The starting design is a 63-residue minibinder that lays a strand and a helix against its target, a DUF2268 domain-containing protein from Alphaproteobacteria. All structures and binding outcomes described here are computed, not measured.

Target sequence: MGSLPPIILLHSLGEMDGGVRTLPGTGRTLVFGADVIARLHLAHGAEPFVHHELFHVFHGNRFTACDAVWCDLWSEGLAVYASELLNPGASDAQLLLTEPTPLRAAVERNRKAAFAELLPLLESTSREDSGALFSNGKGDGALPPRVGYYLGYLVAREAGKTRTPQQLAAMGQDEVRPMVREIVKRLAAEGR

Starting binder: MYIEISSPGGLTVETYIDPNDDDGSYDVRFRVRRDPDSDSTDDDLALLLFFARIAIKFVIFFN

Modelled complex:
């Protein structure tokens, strides 16, 4: 068996960007919608999206998920960073950083304040906090929905200054937690 | 290393990736399986091979 589960390309049912399902006969199976892949390829190139989803499957075998925001920040941020490294020159749209709004622009208006807002949330296990940062949830702060993808990307890029992406993917929770806290604390203090 | 990609129309692409001991490159081998009653087309196969190339790049990068 390789490092990936079996992959099935099938017609999208409107909900299938990509994901792991447990199927009869194949067990854990990575499923992609063929129509979604074709649409993304025609629009701007599907490779970064596919690599992002493949990374989650690969990384999930090595990094135990947890309920805290710092886990989601690392999991999603490293997937974005890895996707960029695999696809040099990929646009923010290809990296999925423009939904619901251009996340880079929203953060870069005041990067220091964005990380200062994130820092006290890192240990939160609230579904509302995770939903605001990584899904369509509405938070009380100034940050847009899904902003955790871009903030996590910046954290992973900082970590990547001293480690290869393969080394980053191999880090367990005990190593990741203090590193993420240190980087976020620094970015909250040093930003523009 | 092994990647299996299939479609509901009875087409499967199996990909075998083995390191070459001599120079650190990778030997890549494909096997295409079609069920006896498959109505798959050349376009169906091209899509699976396109996806296989994307997955190969990922697997090699993280090896």
């Amino acid at each position: 068996m390789g490092s990936l589960p079996p992959i099935i390309l099938l017609h999208s049912l409107g909900e299938m960007d990509g994901g792991v399902r447990t199927l009869p006969g194949t067990g854990r199976t990575l499923v992609f919608g063929a129509d979604v892949i074709a649409r993304l390829h025609l629009a701007h190139g599907a490779e970064p999206f596919v690599h992002h989803e493949l990374f989650h499957v690969f990384h999930g075998n090595r990094f135990t998920a947890c309920d805290a925001v710092w886990c989601d920040l690392w999991s999603e941020g490293l997937a974005v960073y890895a996707s960029e490294l695999l696809n040099p020159g990929a646009s923010d749209a290809q990296l999925l950083l423009t939904e619901p709004t251009p996340l880079r622009a929203a953060v870069e208006r005041n990067r220091k304040a964005a990380f200062a807002e994130l820092l006290p949330l890192l240990e939160s296990t609230s579904r509302e906090d995770s939903g605001a940062l990584f899904s369509n949830g509405k938070g009380d702060g100034a940050l847009p929905p899904r902003v955790g993808y871009y903030l996590g990307y910046l954290v992973a890029r900082e970590a990547g200054k001293t480690r290869t992406p393969q080394q980053l993917a191999a880090m367990g929770q005990d190593e990741v937690r203090p590193m993420v806290r240190e980087i976020v604390k620094r970015l909250a203090a040093e930003g523009r | 290393m092994y990647i299996e990609i299939s479609s509901p129309g009875g087409l499967t692409v199996e990909t075998y990736i083995d390191p070459n001991d001599d120079d650190g490159s990778y030997d890549v081998r494909f096997r295409v399986r079609r069920d006896p009653d498959s109505d798959s087309t050349d376009d169906d196969l091209a899509l699976l091979l396109f996806f296989a190339r994307i997955a190969i790049k990922f697997v090699i990068f993280f090896n």

The binder's first strand pairs with target I7 and L9 through the backbones of E4 and S6. Its helix sets F51, I54, F58, F61 and F62 against a largely hydrophobic surface. Residues belong to the binder unless marked as the target's. Each trial modifies the running best, initially this design.

Trial 1 combines I5A, F51Y and F58H: predicted binding deteriorates versus the running best. On the strand, alanine gives up packing against target I7 and only grazes target L9. On the helix, Y51 brings a hydroxyl into mostly nonpolar surroundings, and H58 loses target H51 and L86. Poorer hydrophobic packing is a plausible cause.

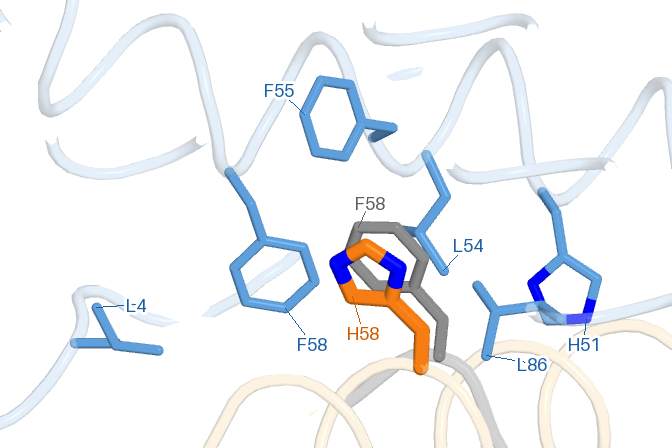
F58H beside target H51, L54, F55, F58 and L86, with the old side chain gray, the new one orange and target residues blue. In every panel, a dashed line is a polar contact in that particular model; the text goes by what most predictions agree on, which may be fewer bonds.

Once E4N, I5V and F51N are made in trial 2, binding is expected to decrease sharply. The variant cannot be placed reliably on the target, so its contacts are unknown. Polar asparagine probably suits the site of F51, among target I7, L9, F32 and V50, poorly, although the strand replacements may contribute.

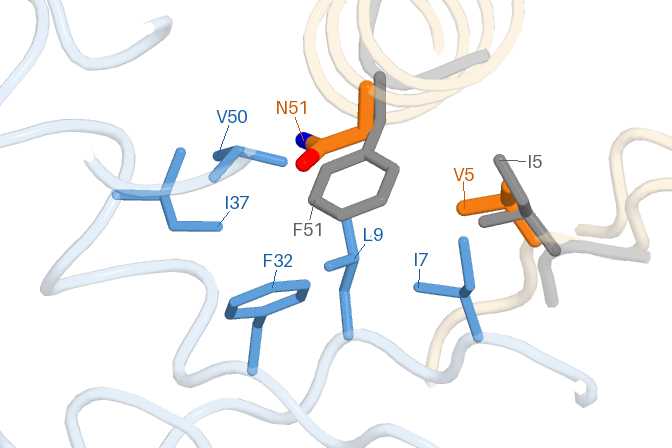
F51N and I5V, with target I7, L9, F32, I37 and V50.

Checked computationally, trial 3, with I3M, A55G and F61R, looks like a large downgrade. M3 gains strand packing, but R61 loses target P165, the binder shifts, and F51 leaves target I7 and F32. Glycine may also destabilize the helix.

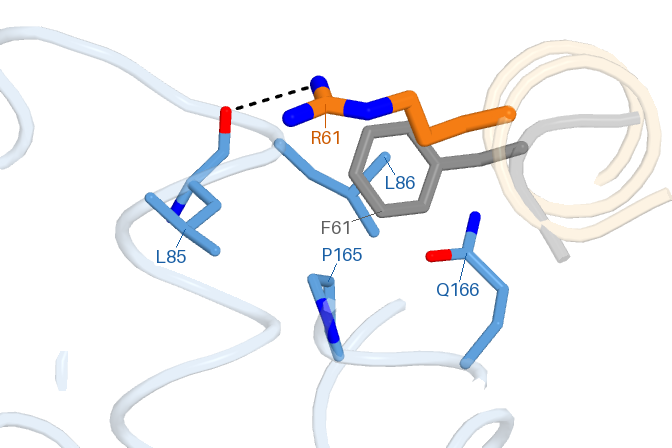
F61R, with target L85, L86, P165 and Q166.

Trial 4 combines P8D, G9T and F51L: predicted binding improves over the running best. Unlike proline, aspartate has a backbone NH to donate, and D8 in the loop adds a backbone hydrogen bond with target L9. It also hydrogen bonds to target H11, which now contacts T9 and D44 too. The smaller L51 retains only target V50 from the old ring's partners, so better loop anchoring may outweigh lost packing. All three replacements are carried forward.

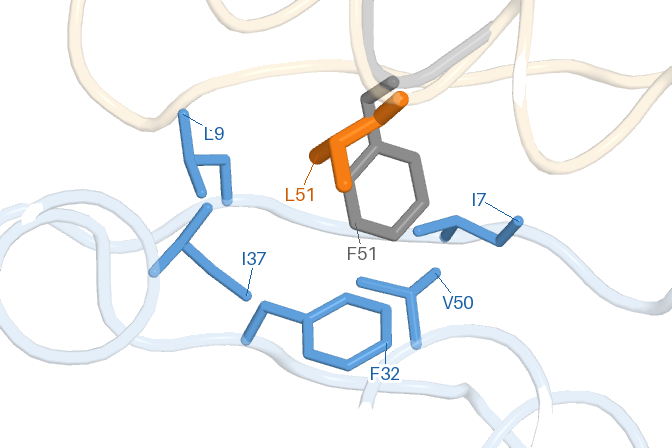
F51L, with target I7, L9, F32, I37 and V50.

With E4V, K57G and F61Y in trial 5, binding is expected to decrease. V4 adds packing against target P6, and Y61 keeps the contacts of F61. Glycine, however, removes the lysine's packing against target L86 and its hydrogen bond to that residue's backbone, making this helix replacement the likeliest cause.

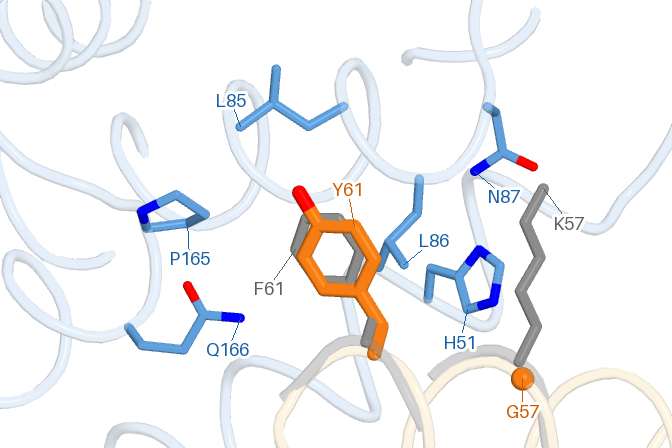
F61Y and K57G, with target H51, L86, P165 and Q166.

In the model, trial 6, with I3A, E4Q and K57R, looks like a downgrade. Q4 preserves strand pairing, and A3 rests against target L4. R57 still bonds to the backbone of target L86, trading its packing there for contacts with target H51 and N87. Meanwhile L47 loses target A34 and I37. These mixed changes offer no clear explanation.

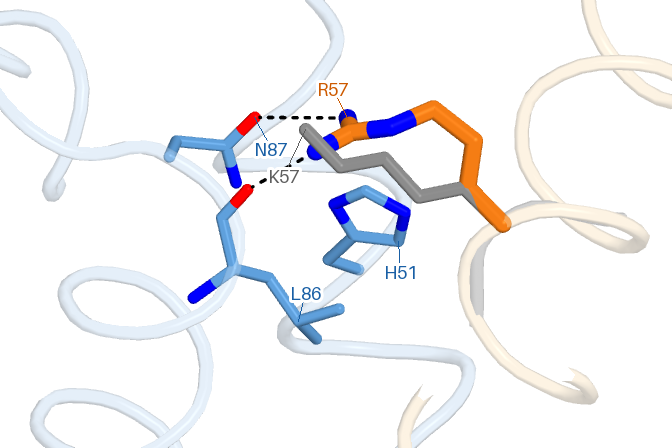
K57R, with target H51, L86 and N87.

Trial 7 combines D43A, R53E and K57A, all in the helix: predicted binding deteriorates greatly. Position 43 has no lasting contact before or after. R53E breaks a salt bridge with target E47 and puts a like charge nearby, while A57 loses the hydrogen bond to target L86. Repulsion and lost anchoring may act together.

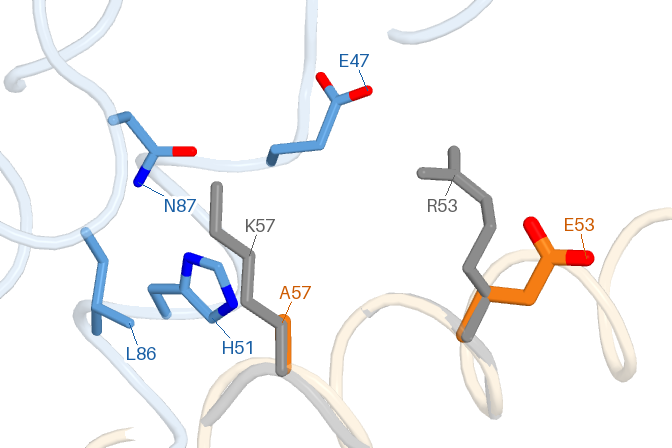
K57A and R53E, with target E47, H51, L86 and N87.

Once Y2M, I54V and F62M are made in trial 8, binding is expected to stay level with the running best. M2 drops a hydrogen bond to target S3, and V54 keeps the isoleucine's contacts. Near the helix end, M62 loses target F55 and P165 but reaches target M1, suggesting some tolerance for a flexible hydrophobic side chain. The replacements are not retained.

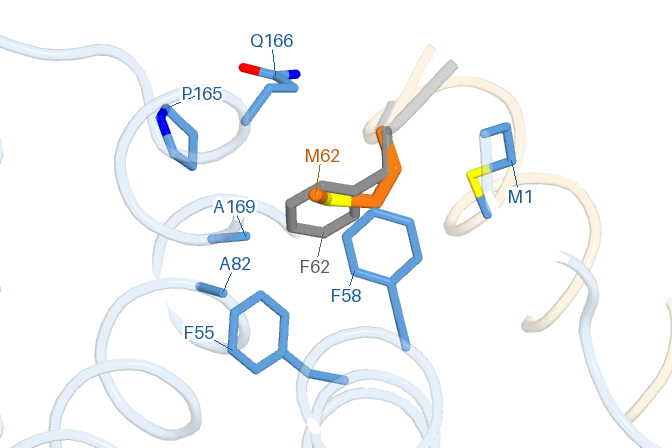
F62M, with target M1, F55, F58, P165 and Q166.

By computation, trial 9, with E4K, S7W and A55E, looks like a large downgrade. K4 maintains strand pairing. The bulky W7 packs against target L9, H11 and A34, but neighboring D8 loses its hold on target H11. E55 presses a carboxylate against the nonpolar target L4, I7 and L54. Both loop disruption and charge burial could cost more than the added packing returns.

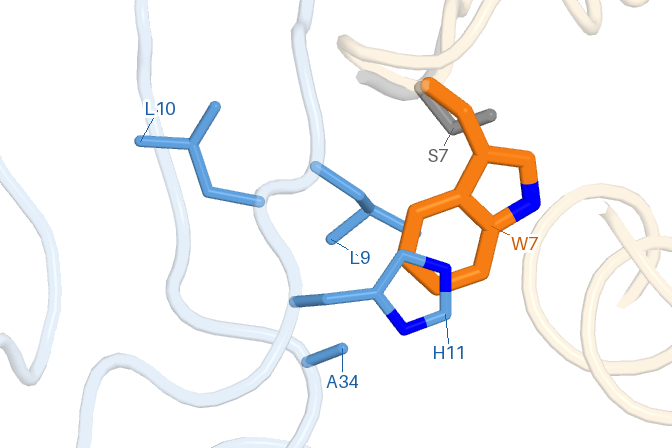
S7W, with target L9, L10, H11 and A34.

Trial 10 combines S6N, D8S and F50Y: predicted binding holds steady, and the running best stands. N6 and S8 preserve backbone pairing. S8 also bonds to the backbone of target H11, though no longer to its side chain. On the helix, Y50 adds hydrogen bonds to target H41, A46 and E47, which may merely offset that loss or replace bonds to water.

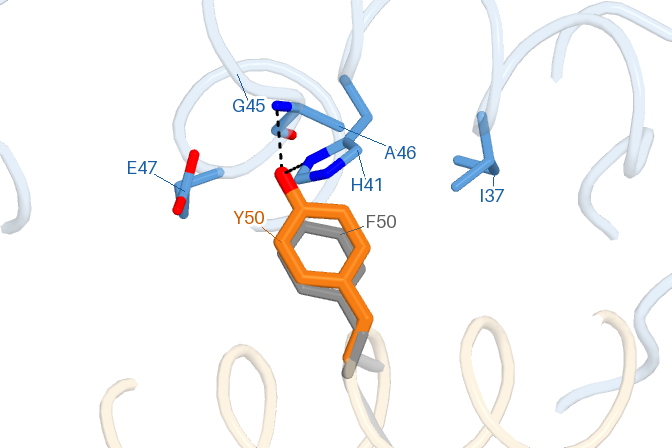
F50Y, with target I37, H41, A46 and E47.

With E4F, T9Q and L47R in trial 11, binding is expected to stay level, and none is kept. F4 gains target P6 and Q9 still meets target H11, while R47 surrenders most of the leucine's hydrophobic packing. The R53 salt bridge and the bond from D8 to the side chain of target H11 also disappear, suggesting that neither is indispensable.

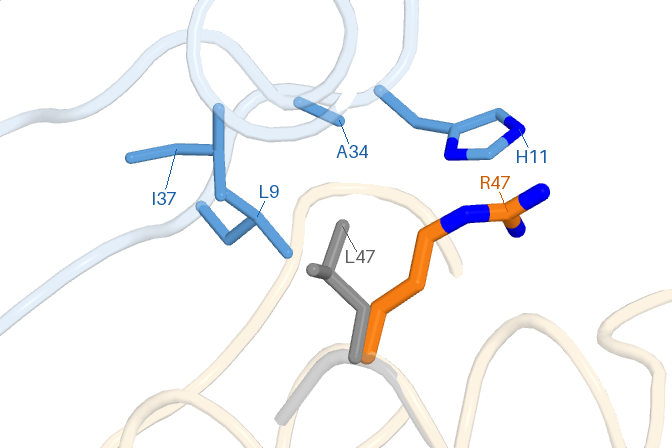
L47R, with target L9, H11, A34 and I37.

Checked computationally, trial 12, with D8T, L48V and F58W, looks like a large downgrade. T8 and T9 both lose target H11, and the shorter V48 scarcely reaches target L9. W58 keeps the phenylalanine's partners, although its larger ring may fit them less comfortably. These effects cannot be separated here.

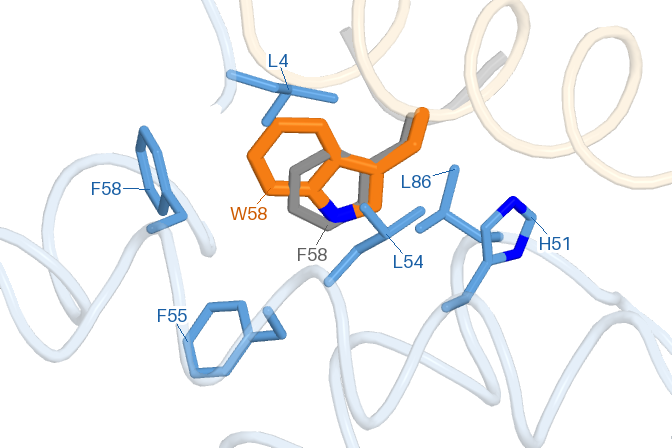
F58W, with target L4, H51, L54, F55, F58 and L86.

Trial 13 combines S6V, R53Y and F58W: predicted binding deteriorates greatly. V6 preserves strand pairing, but Y53 forfeits the salt bridge to target E47. W58 additionally reaches target M1, while K57 shifts its packing from target L86 to target H51. A second decline with tryptophan suggests crowding at position 58, though neither trial isolates it.

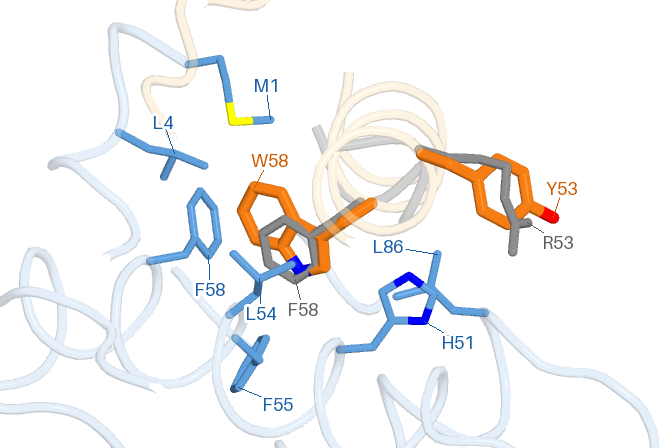
F58W and R53Y, with target M1, H51, L54, F55, F58 and L86.

Once I3V, I54T and A55V are made in trial 14, binding is expected to increase relative to the running best. V3 settles against target L4 and I7, and V55 against target L54, where the old side chains made only glancing contact. T54 keeps the isoleucine's contacts with target E47, V50 and H51, and its hydroxyl may suit this partly polar patch. L51 also gains target F32. A closer fit plausibly explains the result, and all three replacements are carried forward.

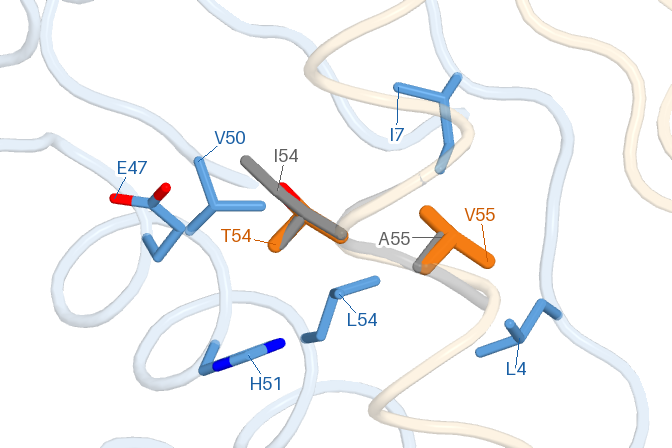
I54T and A55V, with target E47, V50, H51 and L54.

In the model, trial 15, with Y2K, E4R and F50Y, looks like an even trade and is not adopted. Position 2 makes no lasting contact either way, and R4 keeps the backbone bond to target I7. Y50 bonds to the backbones of target A46 and E47 but loses packing against target I37 and V50, changes that may cancel.

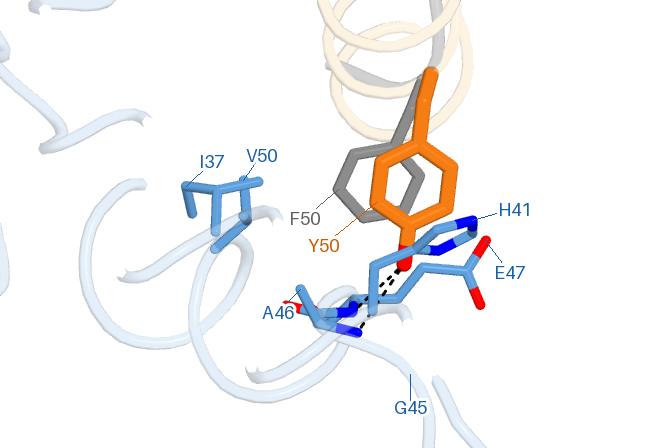
F50Y, with target I37, H41, A46, E47 and V50.

The overall best is the design from trial 14, carrying I3V, P8D, G9T, F51L, I54T and A55V. It is predicted to bind far better than the starting design, and its interface is modelled with confidence.

Final binder: MYVEISSDTGLTVETYIDPNDDDGSYDVRFRVRRDPDSDSTDDDLALLLFLARTVIKFVIFFN

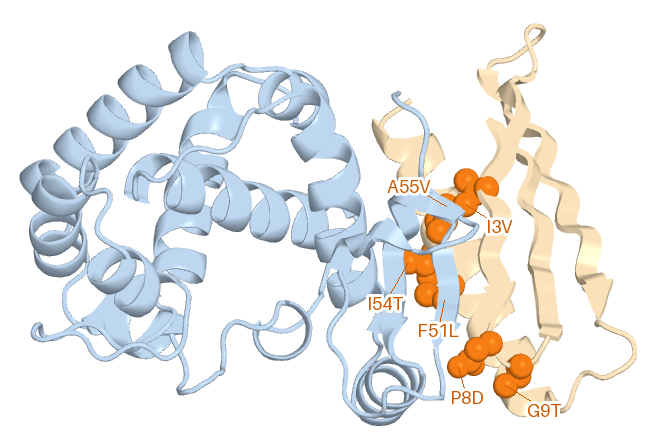
The final complex, with the target pale blue, the binder pale orange and side chains that differ from the start as orange spheres.

Because replacements came in groups, the preferences of individual positions remain inferences. The predictions favor a strand that pairs with target I7 and L9 through the backbones of positions 4, 6 and 8, with a compact hydrophobic residue at 3. Side chains at 4 and 6 can vary. In the loop, they favor aspartate or serine at 8, bonded to the backbone of target H11, and threonine or glutamine at 9.

Along the helix, the predictions favor an aromatic ring at 50, leucine at 51, a β-branched residue at 54 and a small hydrophobic one such as valine at 55. Phenylalanines at 58, 61 and 62 cover the surface around target F55, L86 and P165, with methionine apparently tolerated at 62. Lysine at 57 reaches the backbone of target L86, and arginine at 53 complements target E47. The predictions argue against polar side chains at 51, glycine or negative charge at 55, negative charge at 53, truncation at 57, histidine or tryptophan at 58, arginine at 61, and changes that pull the loop away from target H11.